An arginine on a helix of the target, a bacterial DUF2203 domain-containing protein, meets the starting minibinder in several ways at once: through a salt bridge, a hydrogen bond to the binder's backbone and side-chain packing. The rest of the site is mostly helical, with valines and leucines set among charged residues. All structures and effects on binding described here come from calculation, not from experiment.

Target sequence: MTGERVYSVDEANAMLPDLRERLTLIRDARRVVIATSTLVKDRVAADGGGVAGEPAYFEAVRTLRAELEHLAEIDVVLRDPESGLLDFLGEVEGRRVWLCWRLGEEHVGHFHELDSGFAARKPL

Starting binder, 93 residues: MEEIIERLEELIEESDPDKRKFLELVLRVIKEDENLRKLVEKNKEDIIFVFFKNPKLLDGFLRIGVVLSPDGPEWFIYPFFNEIIEEAKLLRQ

That arginine is target R30. In the starting complex, binder helix 4 lies across it and neighboring V33 and I34, and also covers target L64, R65 and L68. Binder helix 5 runs past target S37, K41, V44, Y57 and V61, while helix 3 reaches the region from target V44 to G48. Each mutant is made from, and compared with, the working design, meaning the best design up to that point.

The mutation R63L, in binder helix 4, is predicted to be very harmful. The arginine rests against target L68, and leucine might seem a natural partner for that nonpolar side chain. The mutant cannot be placed reliably on the target, however, so it is unclear whether the arginine's reach, its charge or something else is missed.

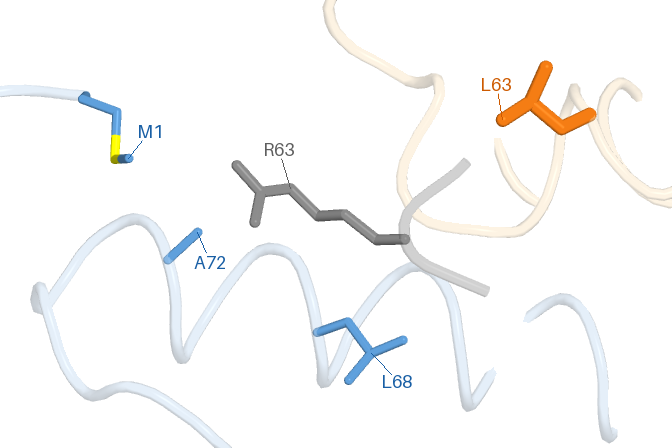
R63L overlaid on the working design's pose near target L68 and A72, with the old side chain in gray, the new one in orange and target residues in blue. Throughout, dashed lines are the polar contacts of just the one model drawn; some don't hold up in repeat predictions, and the text doesn't count them.

L57E, in the same helix, is strongly disfavored by the calculation. The leucine only grazes target R65, yet with glutamate no dependable binding mode emerges. One possibility is that L57 supports the binder's own fold, where a charge would cost more than any attraction to R65 could repay.

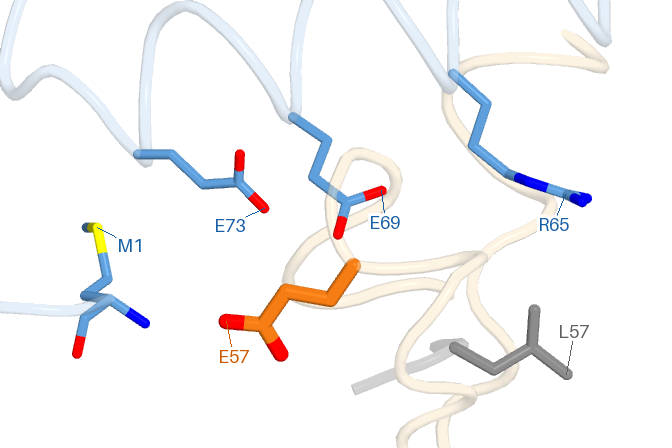
L57E overlaid on the working design's pose, with target R65, E69 and E73.

In binder helix 3, N43S is expected to reduce affinity sharply. The asparagine makes marginal contact with target G48, and the position of the serine mutant on the target is uncertain. So light a contact does not explain so large a loss.

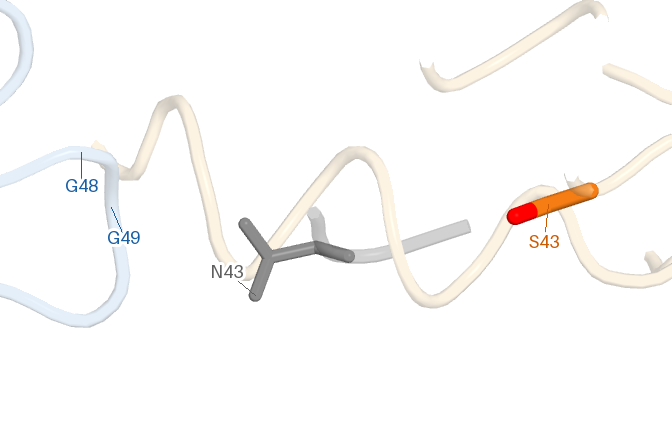
N43S superimposed on the working design's pose beside target G48 and G49.

The calculation favors W75S, in binder helix 5. Tryptophan leans on target S37, whereas serine keeps that contact and adds a hydrogen bond, suggesting that a small hydroxyl group suits this polar spot better than a bulky ring. The surroundings shift too: binder P79 moves from target S37 to K41, binder V67 reaches target L64, and target R30 trades packing with binder L68 for a hydrogen bond to the backbone of binder S69. W75S enters the working design.

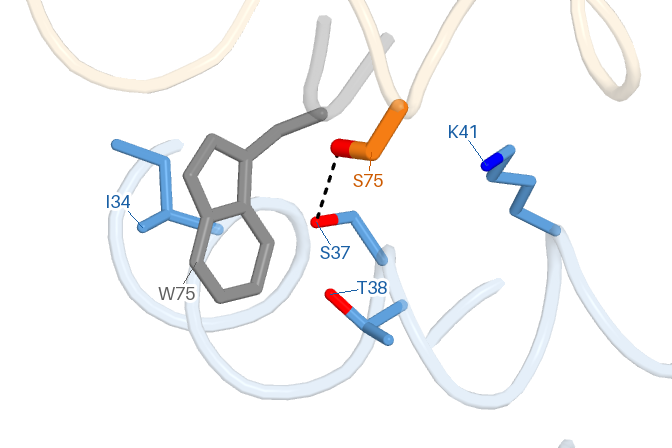
W75S with target I34, S37, T38 and K41.

At the adjacent position, F76V is predicted to be helpful. The phenylalanine now only brushes target Y57, and valine sits just as lightly against target I34 and S37. Binder V67 and L68 gain packing on target R30, and binder P79 on target V33, though some contacts lapse, including the hydrogen bond from binder S69. The smaller residue may therefore act by letting its neighbors settle differently. F76V is carried forward.

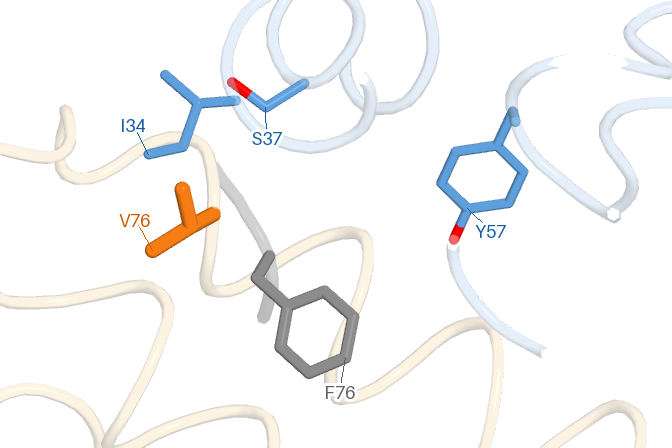
F76V with target I34, S37 and Y57.

Farther along helix 5, E87Y is expected to reduce affinity. Glutamate forms a salt bridge with target R65; tyrosine lies against that arginine and hydrogen-bonds to it, but offers no opposite charge. Binder P79 also loses target V40, and binder E83 loses its hydrogen bond to target Y57. Charge pairing appears to be worth more here than aromatic surface, and E87 stays.

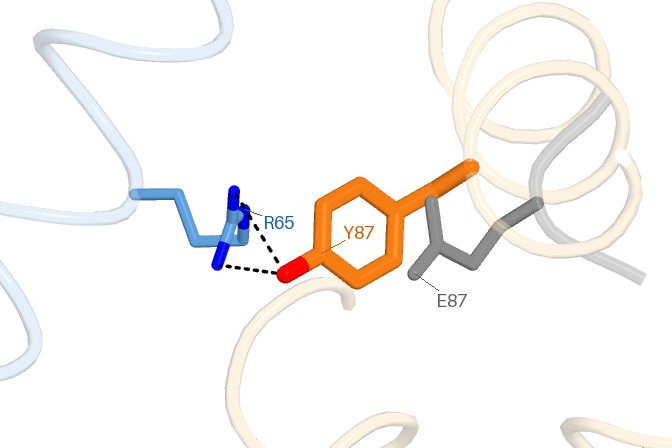
E87Y beside target R65.

K42Y, in helix 3, is predicted to be harmless but brings no gain. In the working design the lysine merely skims target D47 and G48, and tyrosine skims G48 alone. With so little contact either way, the position seems peripheral, and the mutation is not adopted.

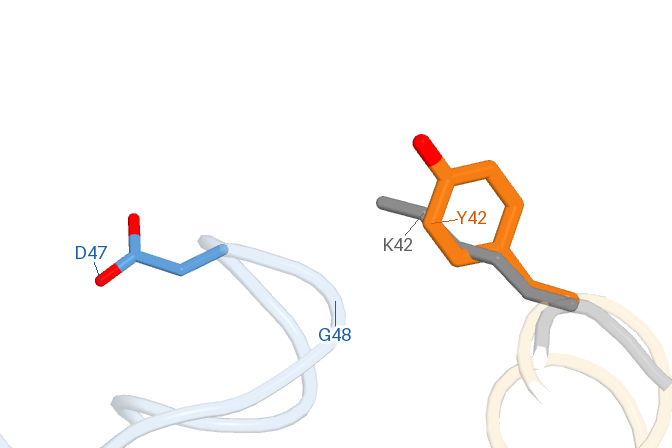
K42Y near target D47 and G48.

The calculation strongly disfavors G72M, in the loop joining binder helices 4 and 5. Glycine lies at the edge of contact with target R30 and I34, whereas methionine finds no lasting partner, and binder P79 comes away from target V33. Glycine can adopt backbone angles that are costly for other residues, and this loop may rely on that freedom.

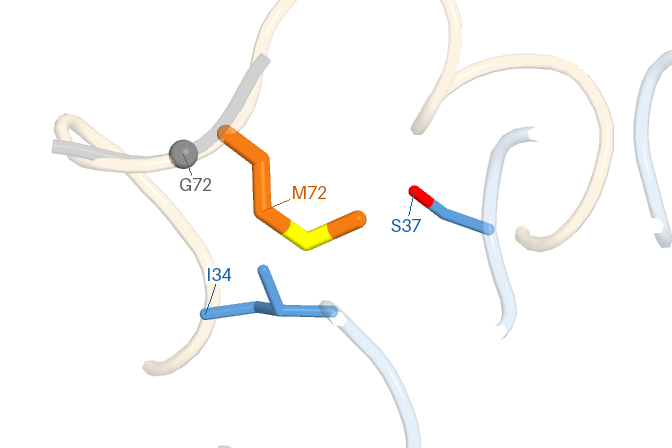
G72M with target I34 and S37.

A large drop in affinity is expected from L68D, in binder helix 4. The leucine nestles against target R30 and V33. Aspartate makes only glancing contact with these and with target I34 and L64, forming no salt bridge despite the nearby arginine, and binder R63 loses target A72. The likely cost is that of putting a short, strongly hydrated carboxylate on a largely nonpolar patch.

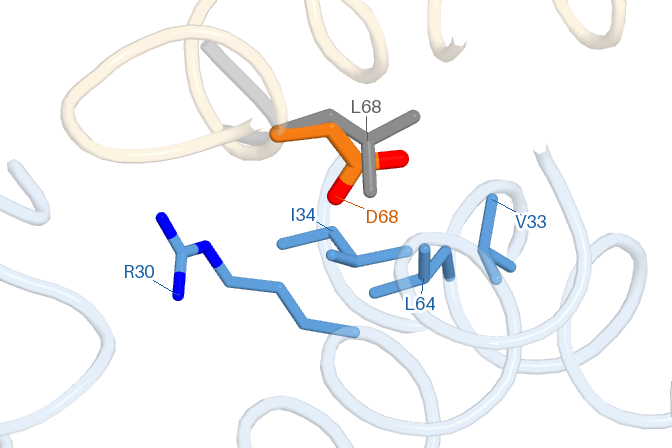
Binder mutation L68D among target R30, V33, I34 and L64.

L39I, in helix 3, is predicted to be harmful. Both isomers contact target V44, and isoleucine also reaches target G48. Binder K42 and N43 newly engage G48 as well, and binder N82 hydrogen-bonds to the backbone of target V51, while binder P79 loses target V33. These changes do not readily explain the result, but they show that added contacts need not mean a better design.

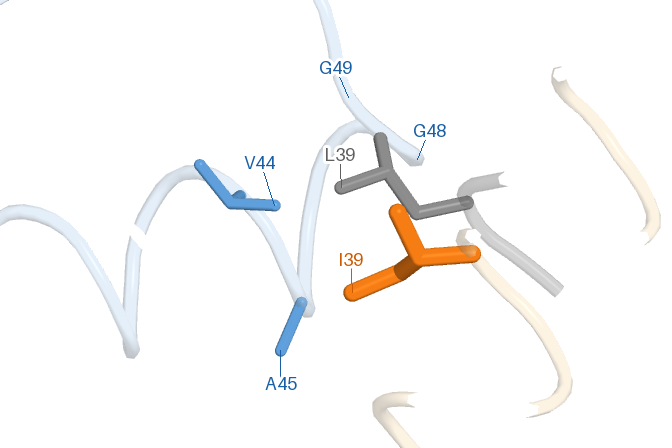
L39I with target V44, A45, G48 and G49.

F61Q, in helix 4, is heavily disfavored by the calculation. The phenylalanine ring lies against target R65, and the glutamine mutant yields no trustworthy complex. An aromatic face is a good partner for the long chain and flat tip of arginine, and a flexible amide is probably a poor substitute.

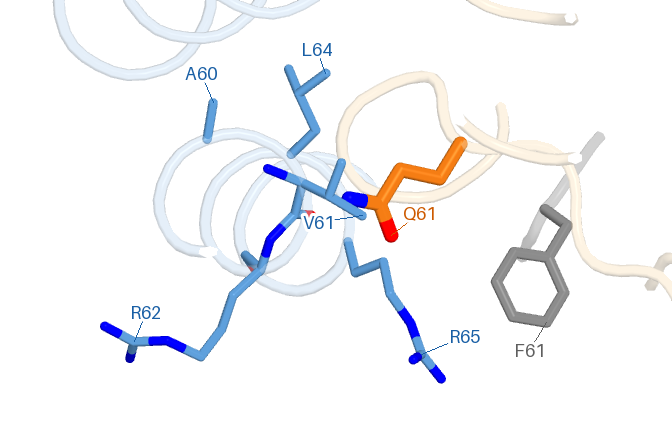
F61Q superimposed on the working design's pose near target V61, L64 and R65.

The loop mutation G72Q is expected to reduce affinity. Unlike glycine, glutamine presses against target I34 and hydrogen-bonds to target S37. At the same time, binder S75 stops packing against S37 and binder P79 leaves target V33, so the new contacts may come at the expense of the fit of helix 5.

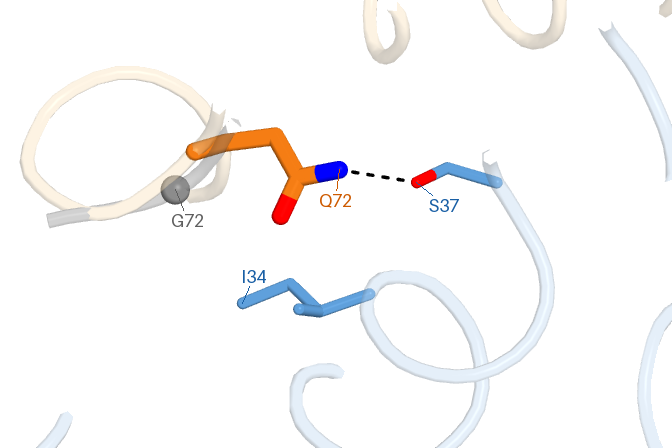
G72Q beside target I34 and S37.

At the same position, G72I is predicted to be very harmful. Isoleucine makes a fuller contact with target I34 than glycine does, and binder E83 reaches target F58, but binder S75 loses target K41. Methionine, glutamine and isoleucine all fall short of glycine whether or not they engage the target, which points to a constraint on loop shape or available space.

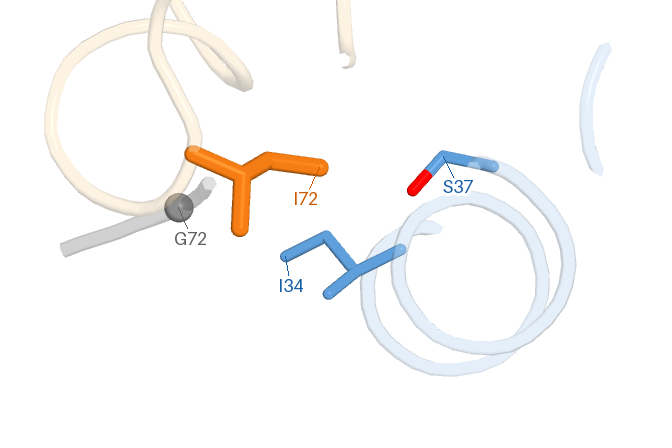
G72I next to target I34 and S37.

S75R, in helix 5, is expected to reduce affinity greatly. Serine hydrogen-bonds to target S37 and fits against both S37 and K41, whereas arginine only brushes target I34 and S37. New contacts elsewhere, including those of binder L68 and D71 with target I34, do not compensate. Arginine is probably too long for this spot, and its charge may be unwelcome near target K41.

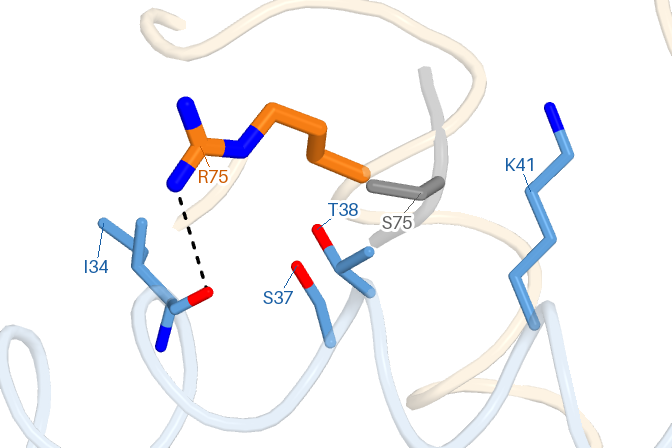
S75R among target I34, S37, T38 and K41.

The calculation is indifferent to K42S. The lysine's faint contacts with target D47 and G48 disappear, and serine makes no persistent contact in their place. Since lysine, tyrosine and serine fare about equally, this side chain appears to contribute little. The working design keeps K42.

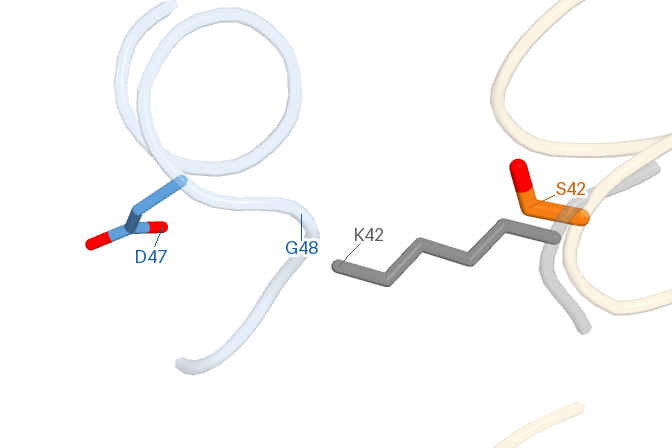
K42S with target D47 and G48.

S75V is disfavored by the calculation. Valine is fairly small but has no hydroxyl, so the hydrogen bond to target S37 gives way to slight contact with target S37 and T38. Binder P79 also loses target V33. Taken with tryptophan and arginine, this suggests that position 75 needs both compactness and a well-placed hydrogen-bonding group.

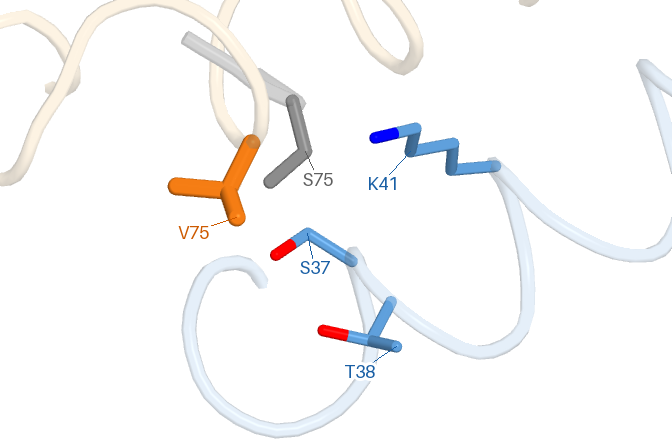
S75V near target S37, T38 and K41.

P70K, in the loop after binder helix 4, is expected to enhance affinity. Proline hardly reaches target R30. The lysine hydrogen-bonds to R30 through its own backbone, forms another hydrogen bond to the backbone of target R79 and lies against target P81, although binder S75 loses target K41. Both release from the proline ring and the reach of the new side chain may contribute. P70K joins the working design.

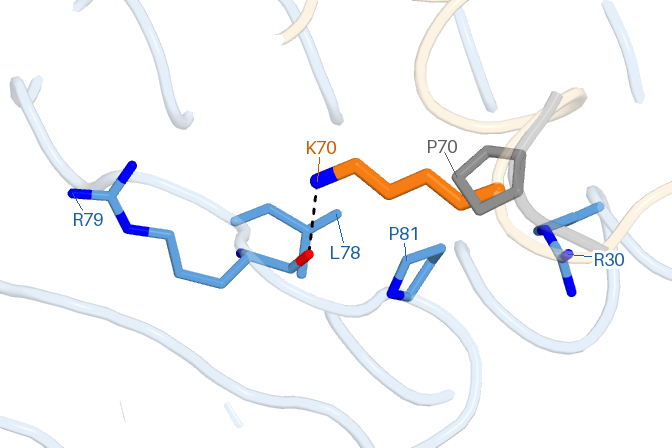
P70K with target R30, L78, R79 and P81.

In binder helix 1, E6K is predicted to be harmless, with no advantage. Neither glutamate nor lysine keeps contact with the target, consistent with a charge reversal away from the interface having little effect. The mutation is not retained.

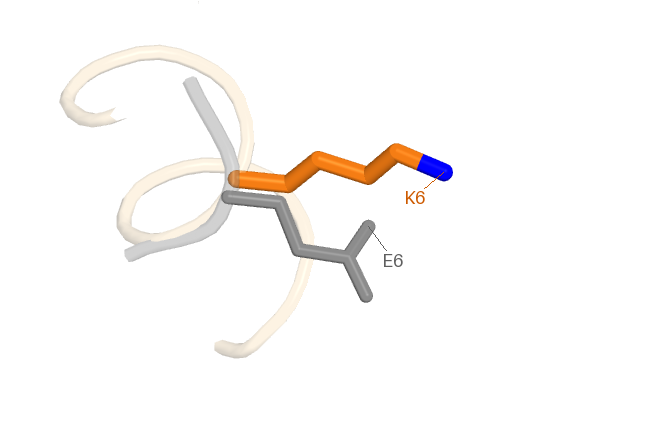
E6K, with no target residue close enough to be drawn.

E83A, in helix 5, is neither favored nor disfavored by the calculation. Glutamate hydrogen-bonds to target Y57 and rests against Y57 and V61. Alanine keeps the V61 contact and bonds to Y57 through its backbone, while binder P79 and N82 gain hydrogen bonds to Y57 and binder E86 meets target F58. These neighbors may make up for the missing carboxylate. E83 remains in place.

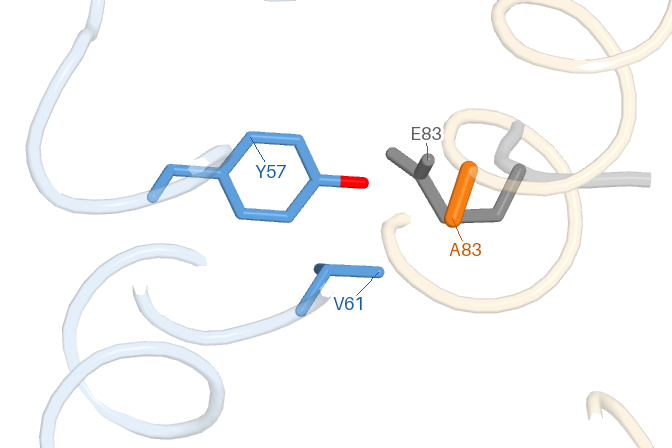
E83A beside target Y57 and V61.

The best design overall combines W75S, F76V and P70K. The calculation favors it over the starting binder by a wide margin, and its interface is predicted with confidence.

Final binder sequence: MEEIIERLEELIEESDPDKRKFLELVLRVIKEDENLRKLVEKNKEDIIFVFFKNPKLLDGFLRIGVVLSKDGPESVIYPFFNEIIEEAKLLRQ

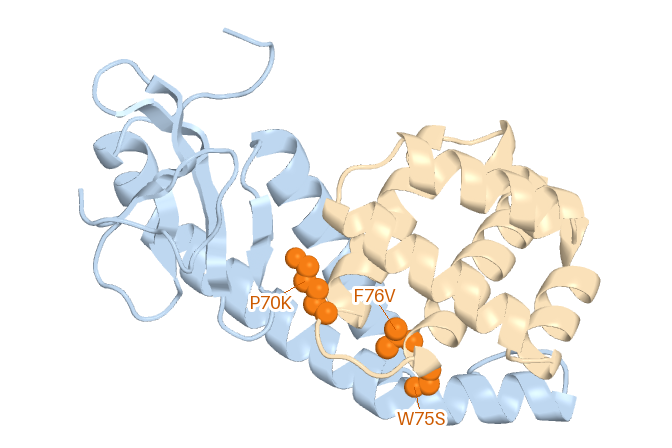
The whole final complex, with the target in pale blue, the binder in pale orange and the side chains that differ from the start as orange spheres.

Against this target, the predictions favor a binder whose helix 4 supplies substantial packing surfaces: aromatic F61 against target R65, long R63 over target L68 and A72, and a leucine at binder position 68 against target R30 and V33. Around that center they prefer an acidic residue at 87 to pair with target R65, a small hydroxyl at 75 for target S37, valine over phenylalanine at 76, and leucine over isoleucine at 39 beside target V44. In the binder's loop they favor glycine at 72 and lysine at 70, which links target R30, R79 and P81. Binder I64, V67, Y78 and P79 also line the modelled interface, although no mutant tests them.

The changes predicted to be best avoided are replacing F61 with an amide, shortening R63 to leucine, putting a carboxylate at binder position 57 or 68, exchanging the charge at 87 for a ring, and adding bulk at 72 or 75. Binder positions 6, 42 and 83 tolerate the substitutions tried. Light contact alone does not mark a position as free to vary, since binder N43, L57 and G72 scarcely meet the target, yet the calculation prefers each to every replacement examined.